# Designing an antibody Fv against a Syntrophoarchaeum protein

An acidic surface is a difficult partner, because its carboxylates are well solvated and a binder that covers them must replace the interactions they made with water. The target here, a Metanogen output domain-containing protein from Syntrophoarchaeum (possibly just one domain of it), posed this problem. Its site included a helix bearing E55, E56, E59, E60 and E67, acidic loops around D75 and E164, and nonpolar residues such as I135, P137 and L160.

Target sequence: MERSRRFAREWRSIGLAKRMKWRQEKGDGMVSLITAKIVEAFGENGLDVLSAAYEEKGEEDGSKIAESLNIERADLHSAVSVIEALCIIFGIDSNFKEEGGRMTLKLDACPFEYILTLYRESLCIYYVQGLVHAINPCVKVKIVKKICEGGDHCLFQFTLSSDENASDRV

Starting Fv: VH: QVQLQETGGGLVQPGASMKLSCKASGFLLRKYHMYWVRQRPGQGLEWVAWISPLGKVADYNDKVKGRATITRDTSSNTAYLQMSSLTSEDTAVYYCARNDGGFLYWGQGTTVTVSS VL: DIVLTQTPLTLPVSPGQRATISCRASQSLLSSGENFLQWYQQKPGQPPKLLVYWATNLQSGVPARFSGSGSGTDFTLTIHPVEPEDFATYFCQQSLLMRLTFGGGTKLEIK

Here is the predicted structure of the unmutated complex.
């Protein structure tokens, strides 16, 4: 009883970001295990399914954020702002810079570090692609530095490029 | 080959409803913003509606808002435009187009004629 | 909404000459170093054909005699030399806002 009440007081007193991070660490273990088991069982076919699922979830979340923010512009900045909004929701500091048709976004913590840690694959890129593609499918995403690979931050680069060979997606 | 095929046009009476179809082939409809664009006889191009890749968000030209609905069906890879309370001002060729940072792929169009 | 004003409405030219079509936007189309402006060609009974995307990028398969230029609010499509198959109507279109708008069109006519 005393320990339960103390835990509840400590839980209420910590910041939103720490509560959400704790929930991720304790609540997302099953997703990471399922992800690993699927790839163990099905190899590249399993990875393809997972990549598509993460991209679909990114598109869904990005569409919801875009609707909530009343995003009307299809430019690079608006697409990247979906990611920044997500970081605000999770209490993660974010910094972006815009130079000559390129944007870089620095994140001091990974919103999906469970997925990256367990898998040693960059599945987060598919989720991030989904987020920005909810706004503009011509946004190209590149991860230059990753926390899950030993970096002290994640660094994303975003550019606009028209894919005239879009049929290769079928 | 990426292709779009509109169907569902024809002669309709004022006040009636219509449902246009846009069958997509060569790509997954759920990956793109899809647009309906119309062209009245002898006139320019006018955006009618768009739908997000997952169909969660849609928007409409003010001239059709309240009487138009854009939807999609991923199982048939088809987008739809429904409009009600048609008037002679809705007489046009209706195109569907895939948004790729520009409209590289258009259908051939389907003609809707609203006459008394 | 962004209003696009094309000039001229009709442009008589002879084959071999230069054609210059203007599109003016009611607000800047420039964001992150990219101008969200397209040019289309349309012949009667056909859907529009993409010529130029993002103001200056020539679509694959479009002849080099077509070029786009401009930035911000003022954009130009240039055809040089005009060929007989180029007589058509040309539209500019902005894609900065998801609520897309088109210019009123410029009809390129044989002199």
């Amino acid at each position: 009883m005393e320990r339960s009440r103390r835990f509840a007081r400590e839980w209420r007193s910590i910041g939103l970001a720490k509560r959400m991070k704790w929930r991720q660490e304790k609540g997302d273990g099953m997703v990471s295990l399922i992800t690993a088991k699927i790839v163990e069982a099905f190899g590249e076919n399993g990875l393809d399914v997972l990549s598509a699922a993460y991209e679909e979830k990114g598109e869904e979340d990005g569409s919801k954020i875009a609707e909530s923010l009343n995003i009307e512009r299809a430019d690079l900045h608006s697409a990247v702002s979906v990611i920044e909004a997500l970081c605000i929701i999770f209490g993660i500091d974010s910094n972006f810079k815009e130079e000559g048709g390129r944007m870089t976004l620095k994140l001091d913590a990974c919103p999906f570090e469970y997925i990256l840690t367990l898998y040693r694959e960059s599945l987060c890129i598919y989720y991030v692609q989904g987020l920005v593609h909810a706004i503009n499918p011509c946004v190209k995403v590149k991860i230059v530095k990753k926390i899950c690979e030993g970096g002290d931050h994640c660094l994303f680069q975003f550019t606009l490029s028209s894919d005239e060979n879009a049929s290769d997606r079928v | 080959q990426v292709q779009l095929q509109e169907t569902g046009g024809g002669l309709v009476q004022p006040g009636a409803s219509m449902k246009l179809s846009c069958k997509a082939s060569g790509f997954l409809l759920r990956k793109y913003h899809m647009y309906w664009v119309r062209q009245r006889p002898g006139q320019g191009l006018e955006w009618v509606a768009w739908i997000s890749p997952l169909g969660k968000v849609a928007d409409y030209n003010d001239k059709v808002k309240g009487r138009a609905t854009i939807t999609r069906d991923t199982s048939s890879n088809t987008a739809y435009l429904q409009m009600s309370s048609l008037t002679s001002e809705d007489t046009a060729v209706y195109y569907c187009a895939r948004n790729d940072g520009g409209f590289l792929y258009w259908g051939q169009g389907t003609t809707v004629t609203v006459s008394s | 909404d962004i209003v696009l004003t094309q000039t001229p409405l009709t442009l008589p030219v002879s084959p071999g000459q230069r054609a210059t079509i203007s599109c003016r936007a009611s607000q800047s189309l420039l964001s992150s170093g990219e101008n969200f402006l397209q040019w289309y060609q349309q012949k009667p009974g056909q859907p529009p054909k993409l010529l130029v995307y993002w103001a200056t990028n020539l679509q694959s398969g479009v002849p080099a005699r077509f070029s786009g230029s401009g930035s911000g609010t003022d954009f130009t499509l240039t055809i040089h030399p005009v060929e007989p198959e180029d007589f058509a109507t040309y539209f500019c279109q902005q894609s900065l806002l998801m609520r897309l708008t088109f210019g009123g069109g410029t009809k390129l006519e044989i002199k």

All structures and binding outcomes below came from computation, and none was measured. Numbering runs sequentially along each chain rather than following an antibody scheme, and binder residues are marked VH or VL.

In the starting model, VH K31 formed a salt bridge with target E55, and VH L54 lay against target E59 and E60. The VL loops covered target E72 to L76 and L160 to S162. A script chose the mutations, and each trial was built on and compared with the baseline, the best design up to that point.

## Trial 1: VH G102R

With VH G102R in CDR-H3, predicted binding was improved. The glycine had made no stable contact, whereas the arginine lay against target C138, S162 and E164 and hydrogen-bonded to the S162 backbone. VL M98 also gained contact with target A74. A long, positive hydrogen-bond donor plausibly suited this acidic loop, although no salt bridge appeared. The mutation joined the baseline.

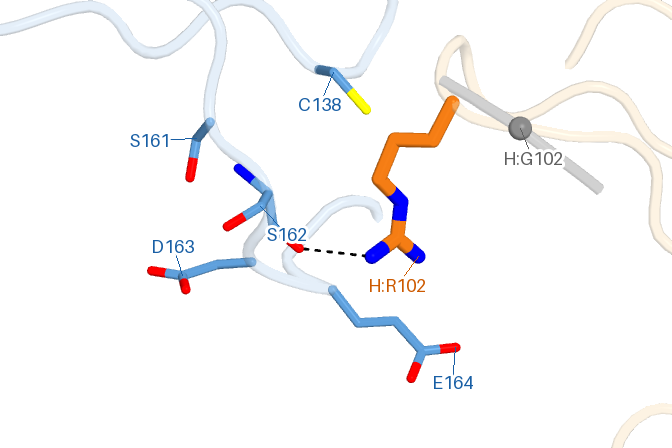
VH G102R is shown near target C138, S162 and E164, with the old side chain gray, the new one orange and target residues blue, as in all close-ups. Here and below, any dashes link polar atoms that lie close in one sampled model; the text follows the consensus of the predictions, so the two can differ.

## Trial 2: VH L54I and VL S95D

The pair VH L54I and VL S95D was predicted to bind more weakly. In CDR-H2, isoleucine kept leucine's contacts with target E59 and E60 and added S63. In CDR-L3, aspartate only grazed target A74, as serine had. Elsewhere, VL Q59 gained a hydrogen bond to target E164, but VH R102 lost contact with target C138 and VL M98 with target A74. Either the altered branching or the added negative charge could have been responsible. Neither mutation was kept.

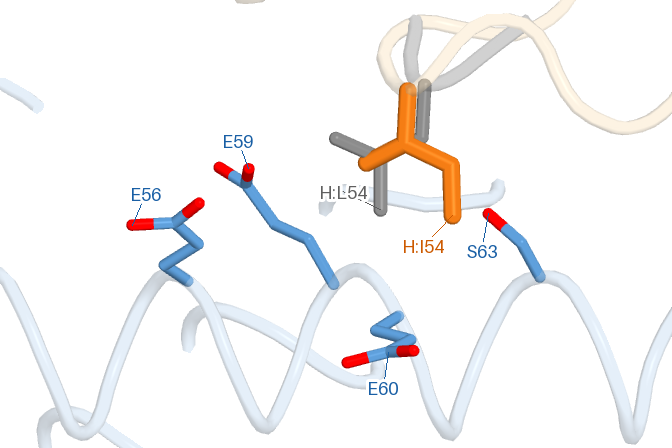
VH L54I is shown with target E56, E59, E60 and S63.

## Trial 3: VH H33G and VL F36D

Computed binding went down sharply with VH H33G and VL F36D. In the baseline, the CDR-H1 histidine had lightly touched target A134 and I135, and the CDR-L1 phenylalanine had rested against target D75 and L160. The mutant gave no reliable pose, so its contacts could not be read. Losing both rings and placing a carboxylate near target D75 were plausible costs. The baseline stood.

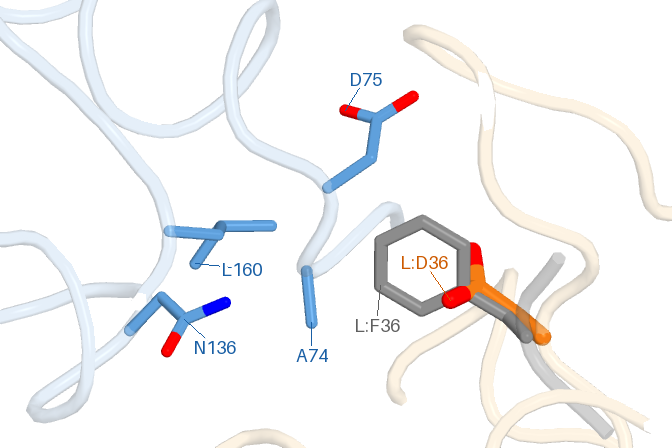
VL F36D is shown with target A74, D75, N136 and L160.

## Trial 4: VH V57I and VH D100R

Combining VH V57I with VH D100R produced a design that ranked lower. The CDR-H2 isoleucine kept valine's contact with target E67 and also reached S63. In CDR-H3, aspartate had skimmed target N136 to C138, while arginine settled against P137 without forming a salt bridge. VL W54 lost contact with target S162. Positive charge was thus no guarantee of improvement on this acidic target, and the pair was dropped.

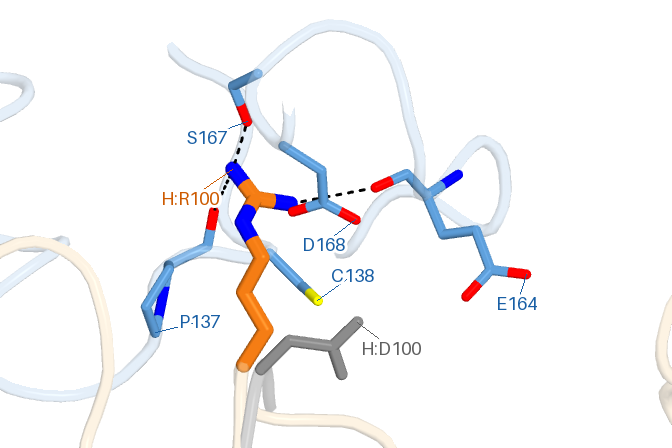
VH D100R is shown with target P137, C138, E164, S167 and D168.

## Trial 5: VH L54F and VH V57I

Predicted affinity increased with VH L54F and VH V57I. Where leucine had touched target E59 and E60, phenylalanine lay along E55, E56 and E59, and its backbone hydrogen-bonded to E59. The isoleucine again added target S63. New hydrogen bonds joined VH S52 to target E59 and VH H33 to the target H133 backbone, and VH H33 also met target P137.

Glutamate has nonpolar methylene groups behind its charge, and a broad ring can cover those of several neighbors. That may explain the gain, although neither mutation was tested alone. Both were carried forward.

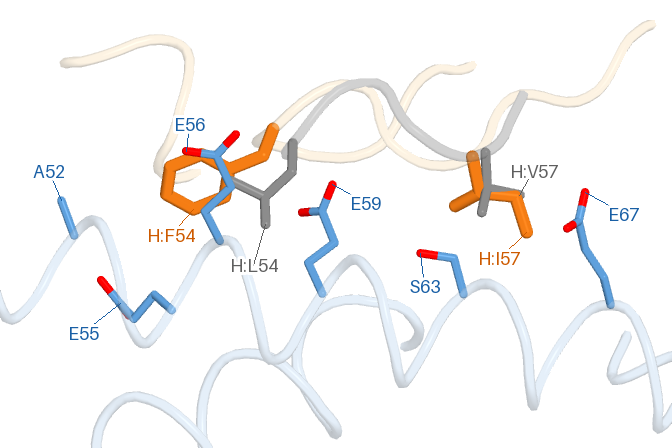
VH L54F and VH V57I are shown with target E55, E56, E59, S63 and E67, with the old binder laid onto the new pose.

## Trial 6: VH F54Y and VH N99L

The design carrying VH F54Y and VH N99L was predicted to bind much more weakly. Tyrosine reproduced phenylalanine's contacts, and the CDR-H3 leucine, like the asparagine before it, only brushed target P137. The losses lay elsewhere: VH H33 gave up its hydrogen bond to target H133, and VH S52 and G55 lost interactions with target E59. Contacts at the mutated positions did not explain so large a drop. The baseline was retained.

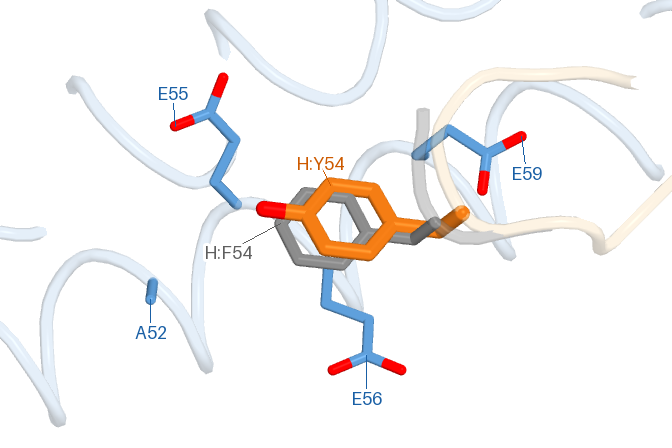
VH F54Y is shown with target A52, E55, E56 and E59.

## Trial 7: VH G26R and VL S31D

With VH G26R and VL S31D, predicted binding was greatly reduced. VH position 26, in CDR-H1, made no lasting contact before or after. The CDR-L1 serine had hydrogen-bonded to target D75, whereas aspartate formed a salt bridge with target R73 but placed its charge close to D75. VL M98 also lost target I71. Repulsion and the lost hydrogen bond probably outweighed the salt bridge, though an indirect effect of the arginine remained possible. Both mutations were discarded.

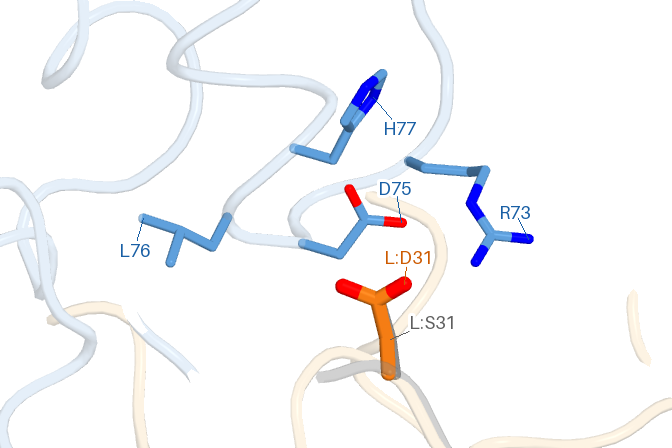
VL S31D is shown with target R73, D75, L76 and H77.

## Trial 8: VH G26D and VH P53K

Computed binding went up with VH G26D and VH P53K. VH position 26 again stayed clear of the target. The CDR-H2 proline had made only glancing contact with target E59 and H133. Lysine formed a salt bridge with target E55, hydrogen-bonded to H133 and bonded through its backbone to E59. VH Y32 gained a hydrogen bond to target E164, while VH H33 lost one to the target A134 backbone.

The lysine was the likelier contributor, since it supplied both a positive charge and the backbone NH that proline lacks. Both mutations entered the baseline.

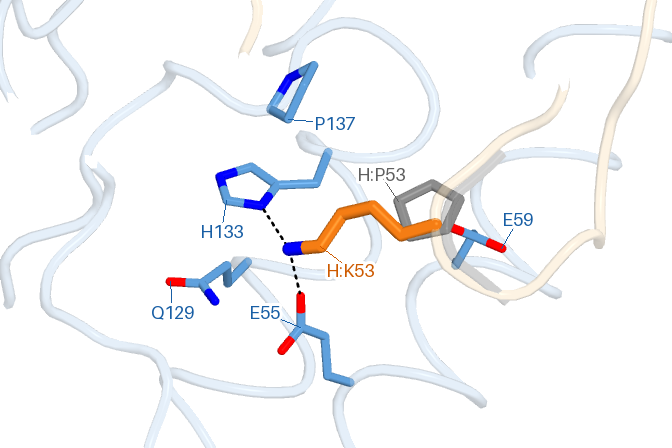
VH P53K is shown with target E55, E59, Q129, H133 and P137.

## Trial 9: VH D100Y and VL L96F

Predicted affinity decreased with VH D100Y and VL L96F. The aspartate had by now formed a backbone-to-backbone hydrogen bond with target C138. Tyrosine traded this for a backbone bond to target E164 and contacts with A74, N136 and P137. In CDR-L3, phenylalanine kept leucine's interactions with target R73 and A74 but lost D75. VH R102 also lost target C138, and VH Y32 lost its bond to target E164. The bulkier rings may have displaced their neighbors, and neither was kept.

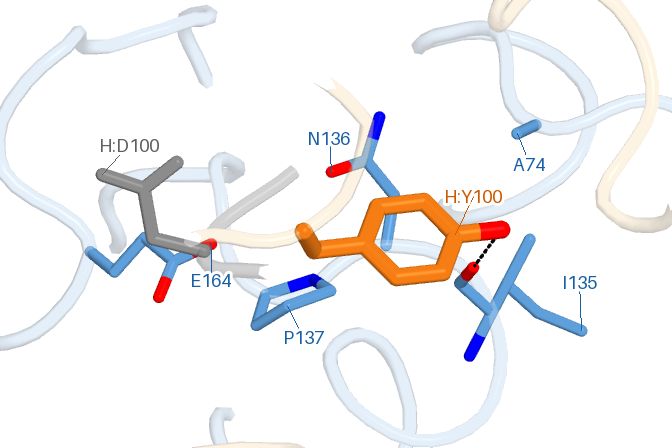
VH D100Y is shown with target A74, I135, N136, P137 and E164.

## Trial 10: VH F54Y and VL F36M

VH F54Y together with VL F36M left predicted binding essentially unchanged. Tyrosine kept phenylalanine's contacts and added a hydrogen bond to target E55. Methionine held target D75 but lost L160, and VL S31 gained a hydrogen bond to target R73. This result pointed to VH N99L as the main liability in trial 6, although a gain and a loss could have canceled here. The baseline stayed the same.

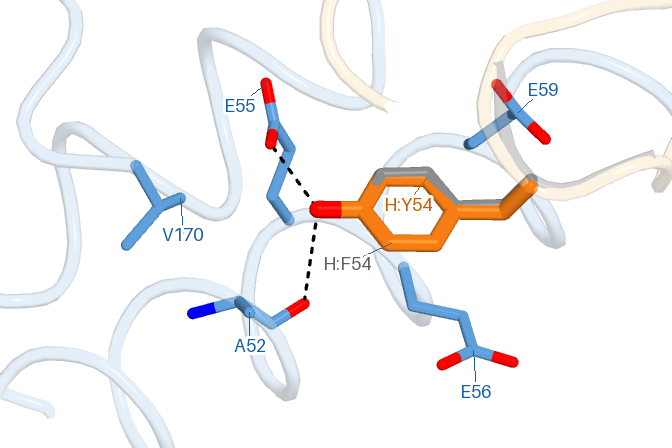
VH F54Y is shown with target A52, E55, E56, E59 and V170.

## Trial 11: VH S52N

The single CDR-H2 mutation VH S52N ranked lower. Serine had touched and hydrogen-bonded to target E59, whereas asparagine bonded to S63. VH K53 switched its salt bridge from target E55 to E59, VH H33 moved its bond from the target H133 backbone to that of I135, and VH Y32 lost target E164. The small hydroxyl side chain appeared to support a network that the larger amide rearranged. Serine was retained.

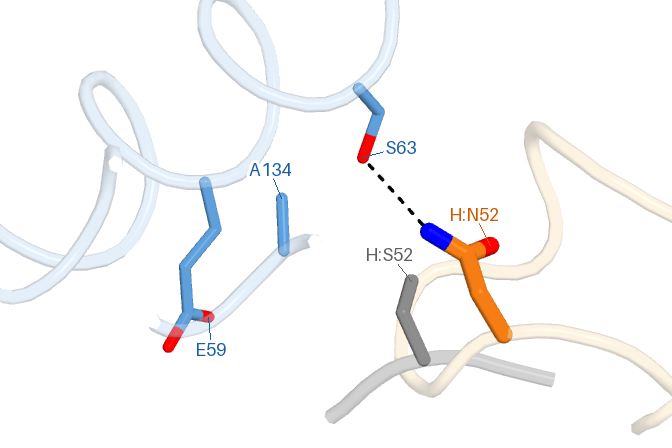
VH S52N is shown with target E59, S63 and A134.

## Trial 12: VH K56L and VH R98H

Computed binding went down steeply with VH K56L and VH R98H. The CDR-H2 lysine had lain along target E56, E59 and E60, with a salt bridge to E56 and backbone bonds to E59 and S63. Leucine retained only the interactions with E59 and E60. The CDR-H3 arginine had just reached target E164, and histidine made no persistent contact. VH Y32, S52 and G55 also lost interactions. Removing positive charge near acidic residues was a likely cause, but the two effects could not be separated. The pair was rejected.

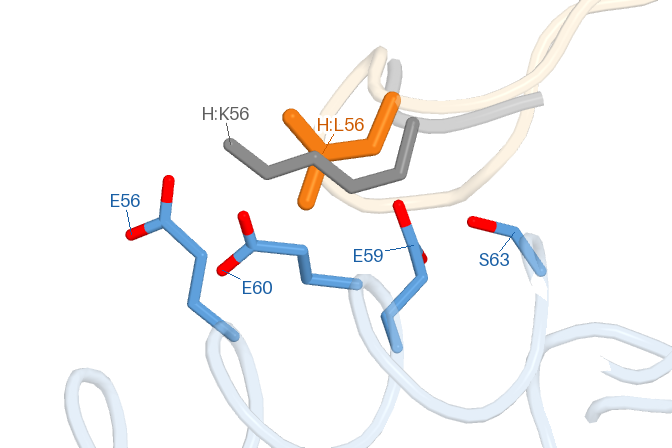
VH K56L is shown with target E56, E59, E60 and S63.

## Trial 13: VH F54L and VL S95Q

Predicted binding was reduced by VH F54L with VL S95Q. Leucine touched the same target glutamates as phenylalanine, and glutamine, like serine, hardly met target A74. However, VH K53 lost its backbone bond to target E59, and VH Y32 its bond to target E164. The result fitted a preference for a ring at VH 54 without proving it, since VL S95 was also replaced. The baseline was kept.

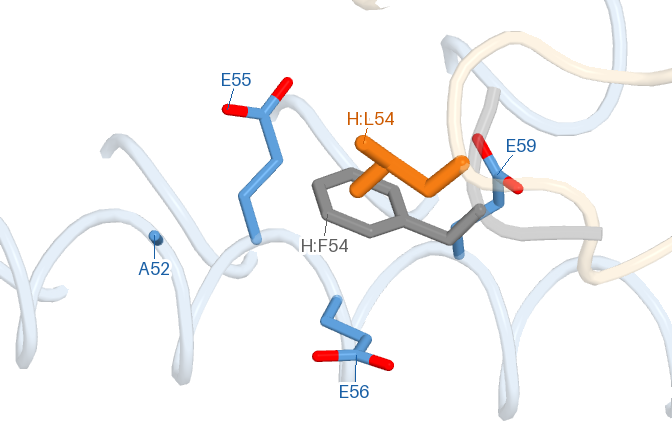
VH F54L is shown with target A52, E55, E56 and E59.

## Trial 14: VH Y32F

With VH Y32F in CDR-H1, predicted binding was about the same. Removing the hydroxyl eliminated the hydrogen bond to target E164 and left no stable contact. That bond therefore seemed to contribute little, and its loss probably did not explain the declines in earlier trials. Tyrosine stayed.

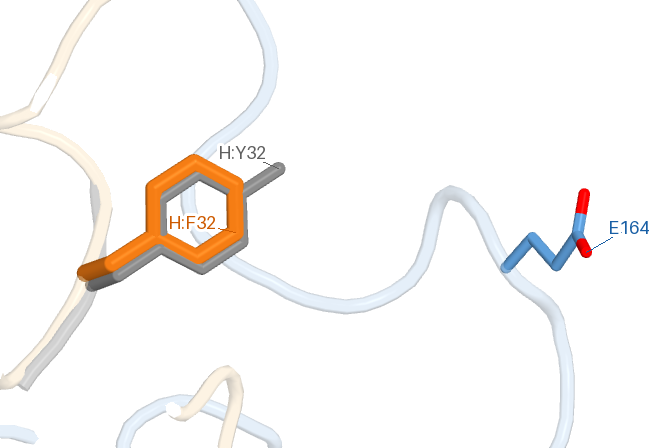
VH Y32F is shown with target E164.

## The final design

The best design came from trial 8 and carried VH G26D, P53K, L54F, V57I and G102R, with VL unaltered. It was predicted to bind much more tightly than the starting Fv, and its interface was modelled with confidence.

Final Fv: VH: QVQLQETGGGLVQPGASMKLSCKASDFLLRKYHMYWVRQRPGQGLEWVAWISKFGKIADYNDKVKGRATITRDTSSNTAYLQMSSLTSEDTAVYYCARNDGRFLYWGQGTTVTVSS VL: DIVLTQTPLTLPVSPGQRATISCRASQSLLSSGENFLQWYQQKPGQPPKLLVYWATNLQSGVPARFSGSGSGTDFTLTIHPVEPEDFATYFCQQSLLMRLTFGGGTKLEIK

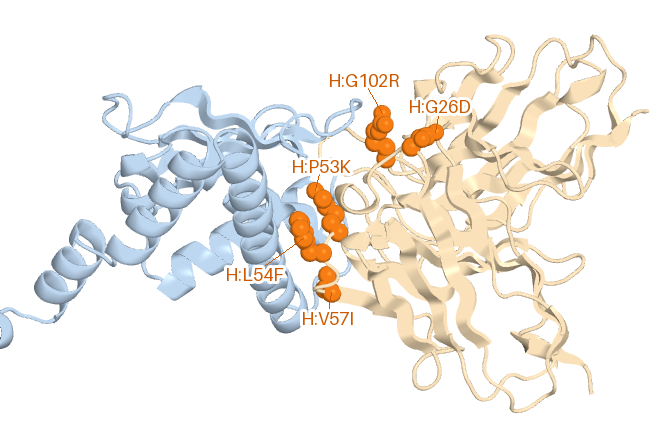
The whole final complex is shown with the target pale blue, the binder pale orange and the side chains that differ from the start as orange spheres.

## What the predictions favored

Against the target's glutamate-rich helix, the predictions favored a CDR-H2 with a small hydroxyl at VH 52, lysines at VH 53 and 56 to pair with target E55 and E56, and an aromatic ring at VH 54. Backbone hydrogen bonds to target E59 completed this network. In CDR-H3, they favored arginine at VH 102 beside target C138 and S162. Only VH 52 and 102 were supported by single mutations among these preferences.

The best model also relied on VH H33 near target H133 and P137, a neutral donor at VL 31 for target D75, VL F36 and W54 against target L160, and VL L96 to M98 along target I71 to D75.

The paired trials cautioned against placing carboxylates near target D75, stripping positive charge from VH 56 and 98, adding bulk at VH 100, and replacing VH N99 with leucine. Overall, the predictions favored positive charges and hydrogen-bond donors that reached specific partners while preserving the neighboring contacts.